# Substitutions in a nanobody against an Mce-associated membrane protein

A site built from β-strands offers a binder backbone groups that need precisely placed hydrogen-bond partners, alongside side chains of very different character. On this target, an Mce-associated membrane protein from Thermomonosporaceae, aromatic and aliphatic residues (Y134, Y144, V146) lie close to charged ones (K142, R176, D194). The problem is to cover the nonpolar surface without leaving polar groups buried and unpaired. All structures and binding effects described here are inferred by computation, not observed in experiments.

Target sequence: MRARLVRTSPPRSTRAPAAAIALALCAVAGCGSSGSSSSGELAPSGTFDGGDAAASPAADAPSTIPTAQLFETVLKRYREYQAAYKKAYEKNDPSELDAVAMDPLLTKITKDIEATKARGEVWRFTTTLNPRVYARSEDSTKIYIVDCVRTLVGYRYSAETGERLDGGSGGAHLFRTTLQYDSGVWKAAVSVRDKQC

Starting nanobody (VHH): QVQLVETGGGSVQAGDSLTLSCAASERIESIFGMGWYRQVPGKEREPVAALKPIDDRTNYADSVEGRFTISRDNAKNTMYLRMSSLKPEDTAVYYCAAPSFEDSDDTYKYWGQGTQVTVSS

This is the structural model for those sequences.
């Protein structure tokens, strides 16, 4: 979890790979597997079905997609990543992350979830997202997103006893996340926590 | 992977102006910042100026504030350092540097090879 737990000494999150813990948000639905069938009726004349971010239609180069549609699609995929991220930590189950994330981020998160599970712990957290596109690569295959993520609450529990071990309000931090086009879909490839915002 | 190339160095007289350029192989926004450092022989490299593209915030070393201006041209992927009222103390090798959008710390990891600025009395 990227949000720092304010009450406790910073030892583990600060020294261990706690930096890998990013926060998710929105009630996820429609991850990857659904809905893309809603083609057609012009989402406001768009000829692309960019409204449904799973399985982006751009098997073609992203540089051929109108900017507004491209950014809308990528921001939707970013929110799907955040929702899947939250679910994975809450269930200690990274098995669905490869639909929304890729290496190096995918391996980093998977390892952190497995380590959390091995300690007999589980995370539950609630955040508010406010993402915007910051920049894109020249060929538009990477979209760089900044998000001042506010952690409303985050708690760590014993998976064995249900005892709350740590937690509280986490503040707000700027996250820098790279969405990368990979084999016809957009996935989160890198995410880093920056300063408070 | 990011490559930075400085140009514009040279020899000038005290009081003159000089503009350095730093061309980047990637868009400046995707680098998440750029800055200038300088090194006098026998001394450690020191920061001169920095620019954050997210809000165009600039920072300057006290010794150059009011005399130097950092700026950028997004169409050319280029950052500039306009140096005015140059002093002999500004003689140094000047380096441009950039962090990565994807790095987890604020340290500059990509560096140019440097360009010499010499200011004669």
């Amino acid at each position: 979890m990227r949000a720092r737990l304010v009450r406790t000494s910073p030892p583990r999150s600060t020294r261990a790979p706690a930096a890998a813990i990013a926060l998710a948000l929105c009630a996820v639905a429609g991850c990857g597997s659904s809905g893309s069938s809603s083609s057609g009726e012009l989402a406001p004349s768009g000829t692309f079905d960019g409204g449904d971010a799973a399985a982006s239609p751009a098997a073609d180069a992203p540089s051929t997609i109108p900017t507004a549609q491209l950014f809308e699609t990528v921001l939707k995929r970013y929110r799907e990543y955040q929702a899947a991220y939250k679910k994975a930590y809450e269930k200690n189950d990274p098995s669905e992350l490869d639909a929304v994330a890729m290496d190096p981020l995918l391996t980093k998160i998977t390892k952190d979830i497995e380590a959390t599970k091995a300690r007999g712990e589980v995370w539950r957290f609630t955040t508010t997202l406010n993402p915007r596109v910051y920049a894109r690569s020249e060929d538009s295959t990477k979209i760089y997103i900044v998000d001042c993520v506010r952690t409303l609450v985050g708690y760590r529990y014993s998976a064995e006893t249900g005892e709350r071990l740590d937690g509280g309000s986490g503040g707000a931090h700027l996250f820098r996340t790279t969405l990368q086009y990979d084999s016809g879909v957009w996935k989160a490839a890198v995410s880093v926590r920056d300063k408070q915002c | 992977q990011v490559q930075l190339v400085e140009t514009g160095g040279g020899s000038v007289q005290a009081g003159d102006s000089l503009t350095l350029s730093c061309a980047a192989s990637e868009r400046i926004e995707s680098i998440f910042g750029m800055g200038w450092y300088r090194q006098v022989p026998g001394k450690e490299r020191e920061p001169v100026a920095a620019l954050k593209p997210i809000d165009d915030r600039t920072n300057y070393a006290d010794s150059v504030e009011g005399r130097f201006t950092i700026s950028r041209d997004n169409a050319k992927n280029t950052m500039y350092l306009r140096m005015s009222s140059l002093k002999p103390e500004d003689t140094a090798v000047y380096y441009c540097a950039a962090p990565s959008f994807e790095d987890s710390d604020d340290t500059y990891k990509y560096w140019g090879q440097g360009t010499q600025v010499t200011v004669s009395s």

Numbering is sequential along each chain and follows no antibody scheme. The starting nanobody meets the site with all three of its binding loops, CDR1, CDR2 and CDR3. Each mutant is made from, and compared with, the best design so far, called the parent.

## 1. S30T/P53D/F101M

In the parent, S30 (CDR1) rests against target Y144, and P53 (CDR2) grazes target Y134. F101 (CDR3) packs against target Y134, Y144, V146, R176 and T177, and makes a backbone hydrogen bond to R176.

S30T/P53D/F101M in the binder is expected to lower affinity for the target. The mutant has no reliable binding pose, so its contacts cannot be assigned. Losing a well-packed ring or placing a charge near Y134 could be responsible, but the substitutions are not separated. The parent is kept.

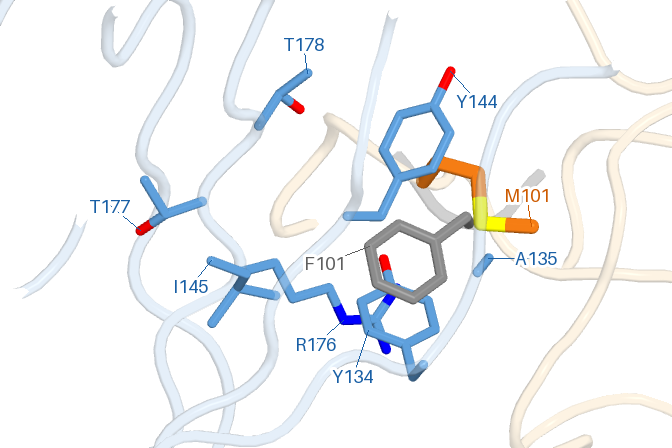
F101M beside target Y134, Y144, R176 and T177, with the old side chain in gray, the new one in orange and target residues in blue. The close-ups each come from a single predicted structure, whose polar contacts are dashed; the text follows the consensus of the predictions, so the two can differ.

## 2. E29A/F32W/F101D

In CDR1, E29 lies against target Y134, and F32 against target Y134 and R176. F101, with its broad packing across the strands, is replaced by a small acid.

The model says E29A/F32W/F101D leaves the interface with the target about as strong as before. A29 has no lasting contact, and D101 keeps only the backbone hydrogen bond to R176. W32, however, reaches target Y144 and V146 as well as Y134 and R176. In a shifted pose, binder I28 meets Y144 and binder I31 meets Y134 and A135, while S30 leaves Y144 and E102 leaves target T178. The larger indole may cover surface vacated by F101. The parent stays.

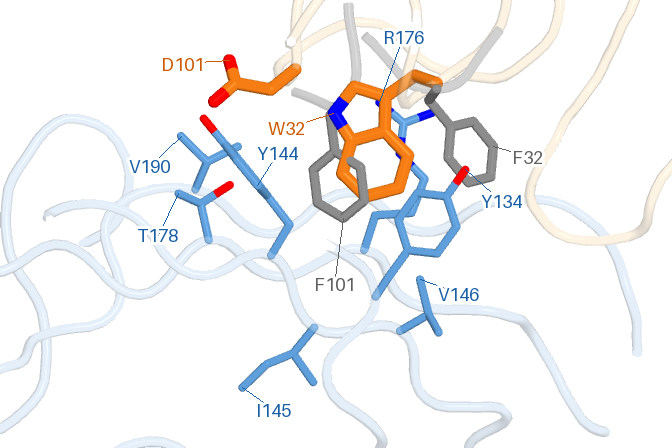
F101D and F32W among target Y134, Y144, V146 and R176.

## 3. G33R/P53L

G33 in CDR1 makes no steady contact with the target, and P53 only brushes target Y134.

Should the binder carry G33R/P53L, its affinity for the target is predicted to rise. The pose shifts, yet R33 stays clear of the target and L53 still only brushes Y134, so direct contacts do not explain the gain. Replacing glycine and proline changes the backbone angles available, which may reshape the loops. Both substitutions are carried forward in the new parent.

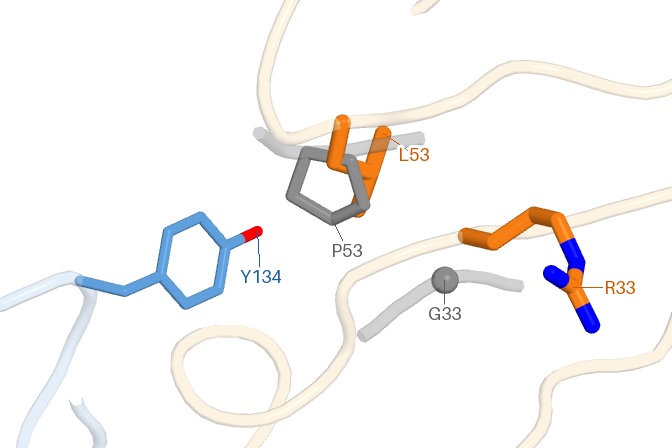
P53L and G33R shown with target Y134.

## 4. S30V/I54L/T107E

S30 packs against target Y144, and I54 in CDR2 against target Y134. T107 in CDR3 has no stable contact.

S30V/I54L/T107E in the binder is expected to reduce affinity for the target. V30 adds target A135 to its packing, L54 adds target V146, and E107 remains unengaged. As the pose moves, though, binder I31 loses a backbone hydrogen bond to Y134. The added nonpolar contact may not repay a poorer fit of CDR1 to the strand. The parent is unchanged.

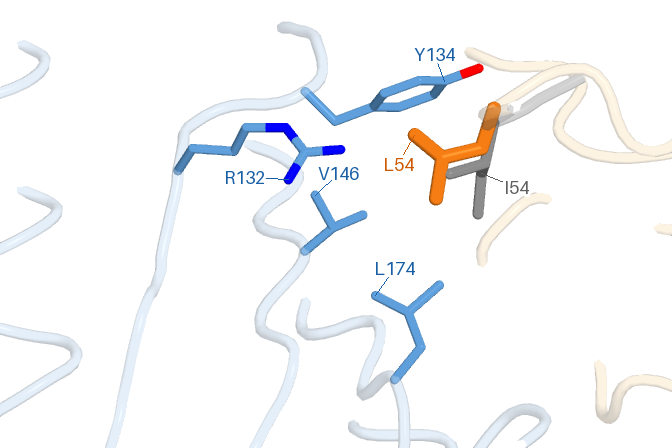
I54L near target R132, Y134, V146 and L174, with the old binder overlaid on the new pose.

## 5. S104P

S104 in CDR3 lightly touches target R176 and V192.

The model says S104P greatly weakens the interface with the target, and no dependable pose emerges. Since the serine makes so little contact, the likelier cause is conformational. Proline restricts the backbone, and in this parent it may disturb the neighboring segment, F101 to D103, that binds target R176. The substitution is dropped.

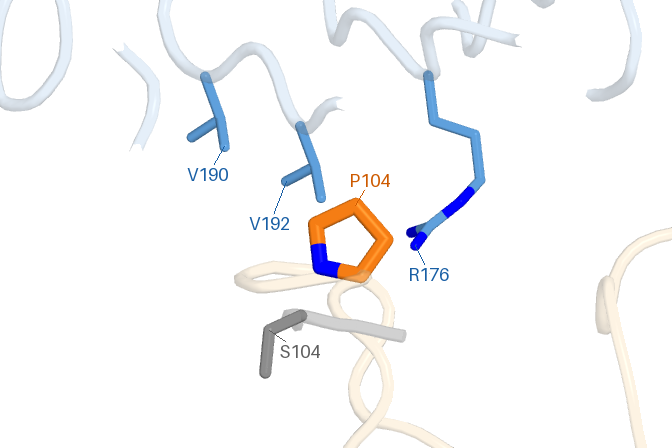
S104P beside target R176, V190 and V192, with the mutant overlaid on the parent's pose.

## 6. D103P/D106P

In CDR3, D103 makes a backbone hydrogen bond to target R176, and D106 skims target K195.

Should the binder carry D103P/D106P, its predicted affinity for the target falls sharply. The mutant cannot be placed on the target with confidence. Proline lacks an amide hydrogen and limits backbone rotation, so the pair may keep the loop from forming its bond to R176. Neither substitution is tested alone, and the parent is retained.

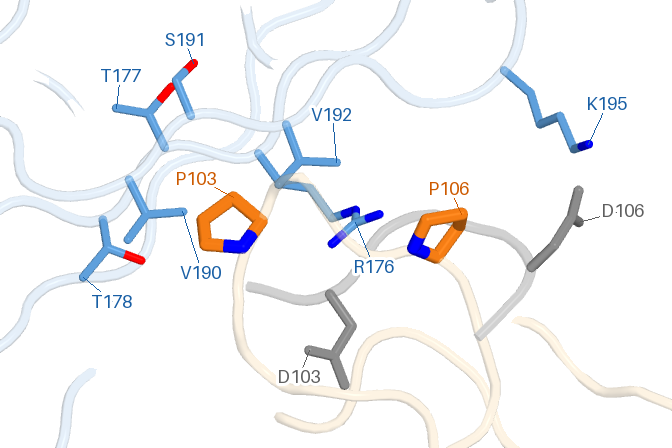
D103P/D106P near target R176, T178, V192 and K195, with the mutant overlaid on the parent's pose.

## 7. S30V/I54L/D56G

S30 and I54 contact target Y144 and Y134, respectively, while D56 in CDR2 has no persistent partner on the target.

S30V/I54L/D56G in the binder is expected to lower affinity for the target. In the altered pose L54 again reaches both Y134 and V146, but V30 loses Y144 and G56 makes no steady contact. Mutants 4 and 7 share S30V/I54L, which casts suspicion on that pair without singling out either member. The parent stands.

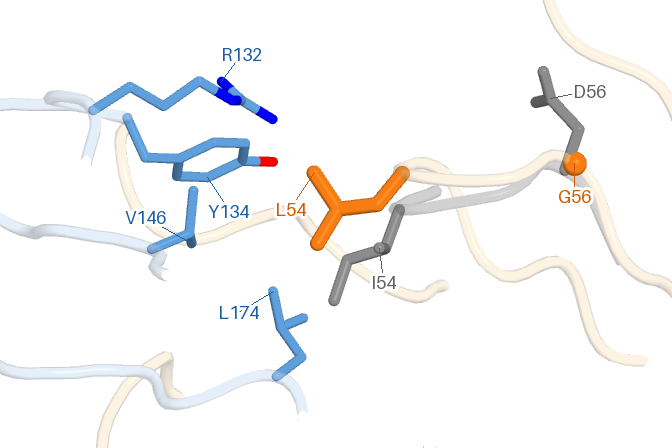
I54L/D56G with target R132, Y134, V146 and L174, the old binder superimposed on the new pose.

## 8. I31L/P99L/T107E

I31 in CDR1 forms a backbone hydrogen bond to target Y134. Neither P99 nor T107, both in CDR3, holds a contact with the target.

The model says I31L/P99L/T107E strengthens the interface with the target. L31 preserves the hydrogen bond, L99 has no steady contact, and E107 just reaches target T8. With a shift in pose, binder R27 hydrogen-bonds to the backbone of target R136 and binder N59 packs on target A3, while F32 leaves Y134. The benefit may be indirect, arising from how the loops sit, and cannot be assigned to one substitution. All three enter the new parent.

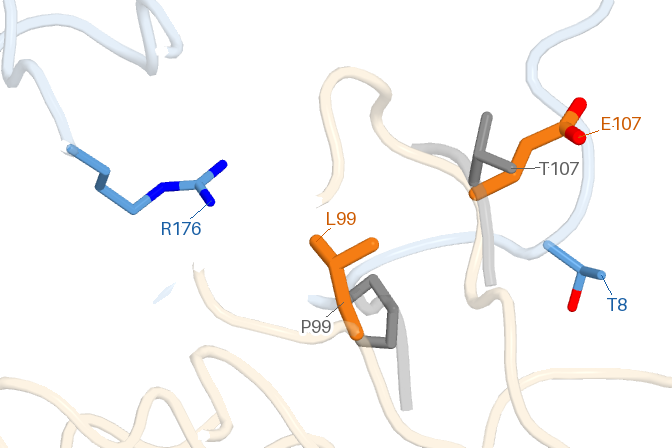
T107E and P99L with target T8 and R176, the old binder overlaid on the new pose.

## 9. I54D/F101N

I54 now packs against target Y134 and V146. F101 covers the same residues plus target Y144, I145, R176 and T177, and keeps its backbone bond to R176.

Should the binder carry I54D/F101N, its affinity for the target is predicted to drop steeply. No credible pose remains. Both substitutions put polar groups on a largely nonpolar patch, where shedding water probably costs more than it returns. Unlike mutant 2, this one adds no larger ring that might compensate. The parent is kept.

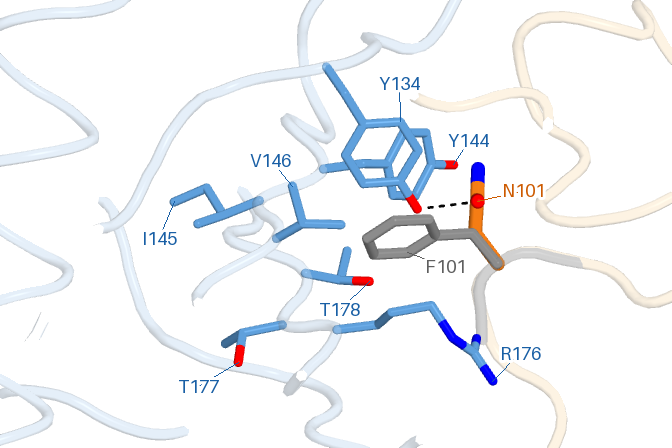
F101N among target Y134, Y144, I145, V146 and R176.

## 10. R27K/N59D

R27 in CDR1 hydrogen-bonds to the backbone of target R136 and packs against target E138. N59 in CDR2 lies along target A3, R4 and L5, with a hydrogen bond to the R4 backbone.

R27K/N59D in the binder is expected to leave affinity for the target essentially intact. K27 keeps only the E138 contact, and D59 disengages from the target's N-terminal segment. The lost interactions are peripheral and apparently contribute little. Neither substitution is adopted.

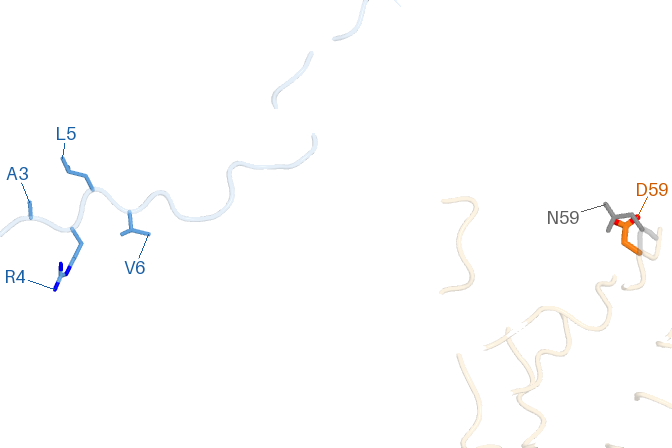
N59D with target A3, R4, L5 and V6.

## 11. D103E

D103 engages target R176 through a backbone hydrogen bond.

The model says D103E leaves the strength of the interface roughly unchanged. E103 retains the bond, consistent with an interaction that is insensitive to side-chain length. The pose shifts, and binder P47 and N59 lose their packing on target R7 and A3, again suggesting that the N-terminal segment matters little. The parent keeps D103.

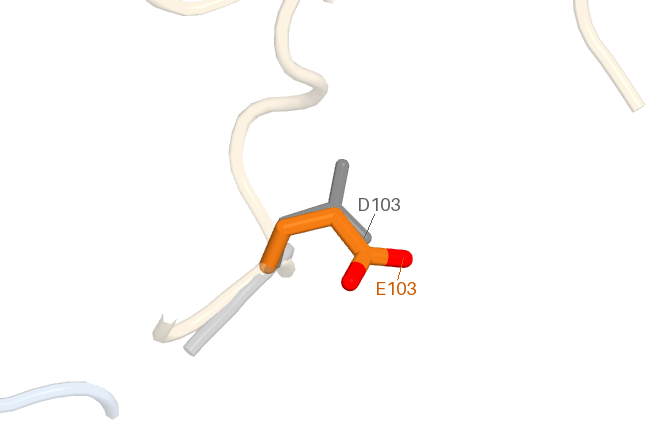
D103E, with no target residue close enough to be drawn.

## 12. I28N

I28 in CDR1 has no sustained contact with the target.

Should the binder carry I28N, its predicted affinity for the target rises. N28 makes backbone hydrogen bonds to target K142 and Y144, and in the shifted pose binder F32 returns to target Y134. Binder R27 gives up its bond to target R136, and P47 and N59 no longer pack on target R7 and A3. Asparagine is polar and accepts backbone conformations that β-branched isoleucine resists, which may let CDR1 settle against the strand. I28N joins the parent.

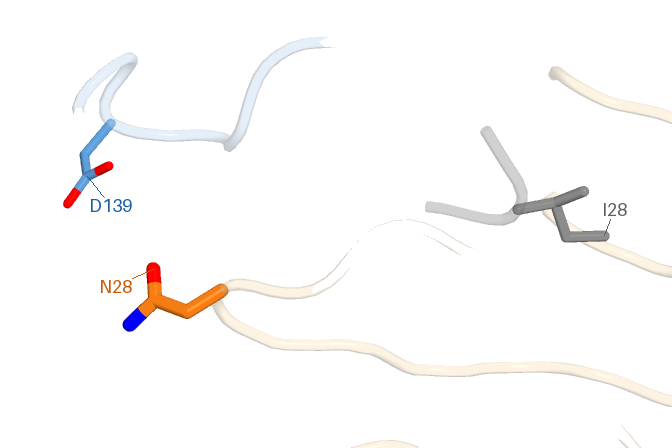
I28N near target D139, with the old binder overlaid on the new pose.

## 13. I54L/S104P

I54 packs on target Y134 and V146, whereas S104 only grazes target V192.

I54L/S104P in the binder is expected to leave affinity for the target about the same. The pose shifts, L54 keeps only Y134, P104 lightly touches R176 and V192, and binder D105 comes against target D194. The proline that was so costly in mutant 5 is thus tolerated here. The intervening substitutions may have seated the loops differently, although the contacts do not settle this. The parent is unchanged.

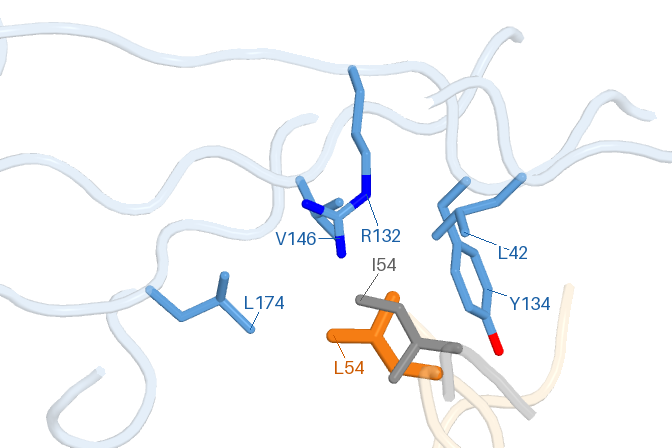
I54L with target L42, R132, Y134, V146 and L174.

## 14. I54L

Here I54, which lies on target Y134 and V146, is replaced on its own.

The model says I54L leaves the interface with the target about equally strong. Despite a shift in pose, L54 packs on the same residues, suggesting that either aliphatic isomer suits this patch. This points toward S30V or the other accompanying substitutions as the problem in mutants 4 and 7, though those had a different parent. I54 is retained.

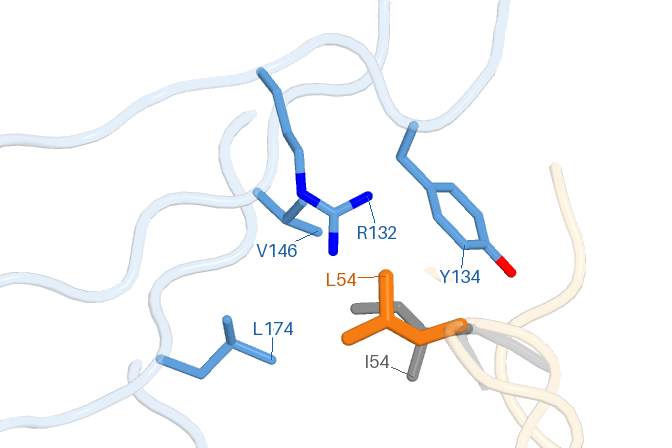
I54L beside target R132, Y134, V146 and L174.

## 15. S100G

S100 in CDR3 makes only slight contact with target R176.

Should the binder carry S100G, its affinity for the target is predicted to hold steady. G100 gains a backbone hydrogen bond to R176, and in the new pose binder E29 and F32 pack on target A135 and L174, respectively. Meanwhile, N28 loses its bonds to target K142 and Y144. The gains and losses appear to cancel, and the parent stays.

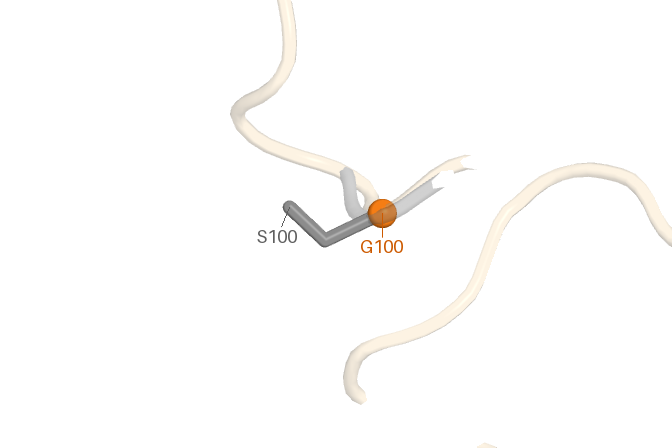
S100G, with no target residue near enough to be shown.

## The best design and what the target favors

The best design is mutant 12, which carries I28N/I31L/G33R/P53L/P99L/T107E. It has a confidently modelled interface and is predicted to bind far more strongly than the starting nanobody.

Final sequence: QVQLVETGGGSVQAGDSLTLSCAASERNESLFRMGWYRQVPGKEREPVAALKLIDDRTNYADSVEGRFTISRDNAKNTMYLRMSSLKPEDTAVYYCAALSFEDSDDEYKYWGQGTQVTVSS

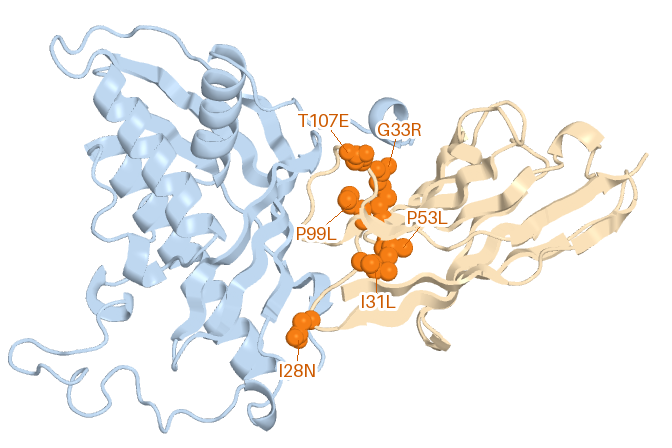
The whole final complex, with the target in pale blue, the binder in pale orange and side chains that differ from the start as orange spheres.

The predictions favor nonpolar cover over target Y134, Y144 and V146. Binder F101 and F32 supply aromatic rings, and position 54 takes isoleucine or leucine. Backbone hydrogen bonds frame this patch: binder N28 to target K142 and Y144, L31 to Y134, and F101 and D103 to R176, with glutamate serving equally well at 103. Binder S30 rests on Y144, while E102 provides an acid that forms a salt bridge with target K142, hydrogen-bonds to T178 and packs on V190. The combinations carrying R33/L53 and L31/L99/E107 are also favored, probably through loop shape, whereas contacts with the target's N-terminal segment appear dispensable.

The predictions disfavor making positions 54 and 101 polar together, and loss of F101 is tolerated only in the mutant that also carries W32. Every mutant with a β-branched residue at 30 fares worse, although that change is never isolated. Prolines at 103 and 106 together are best avoided, and proline at 104 is a risk that depends on the rest of the binder.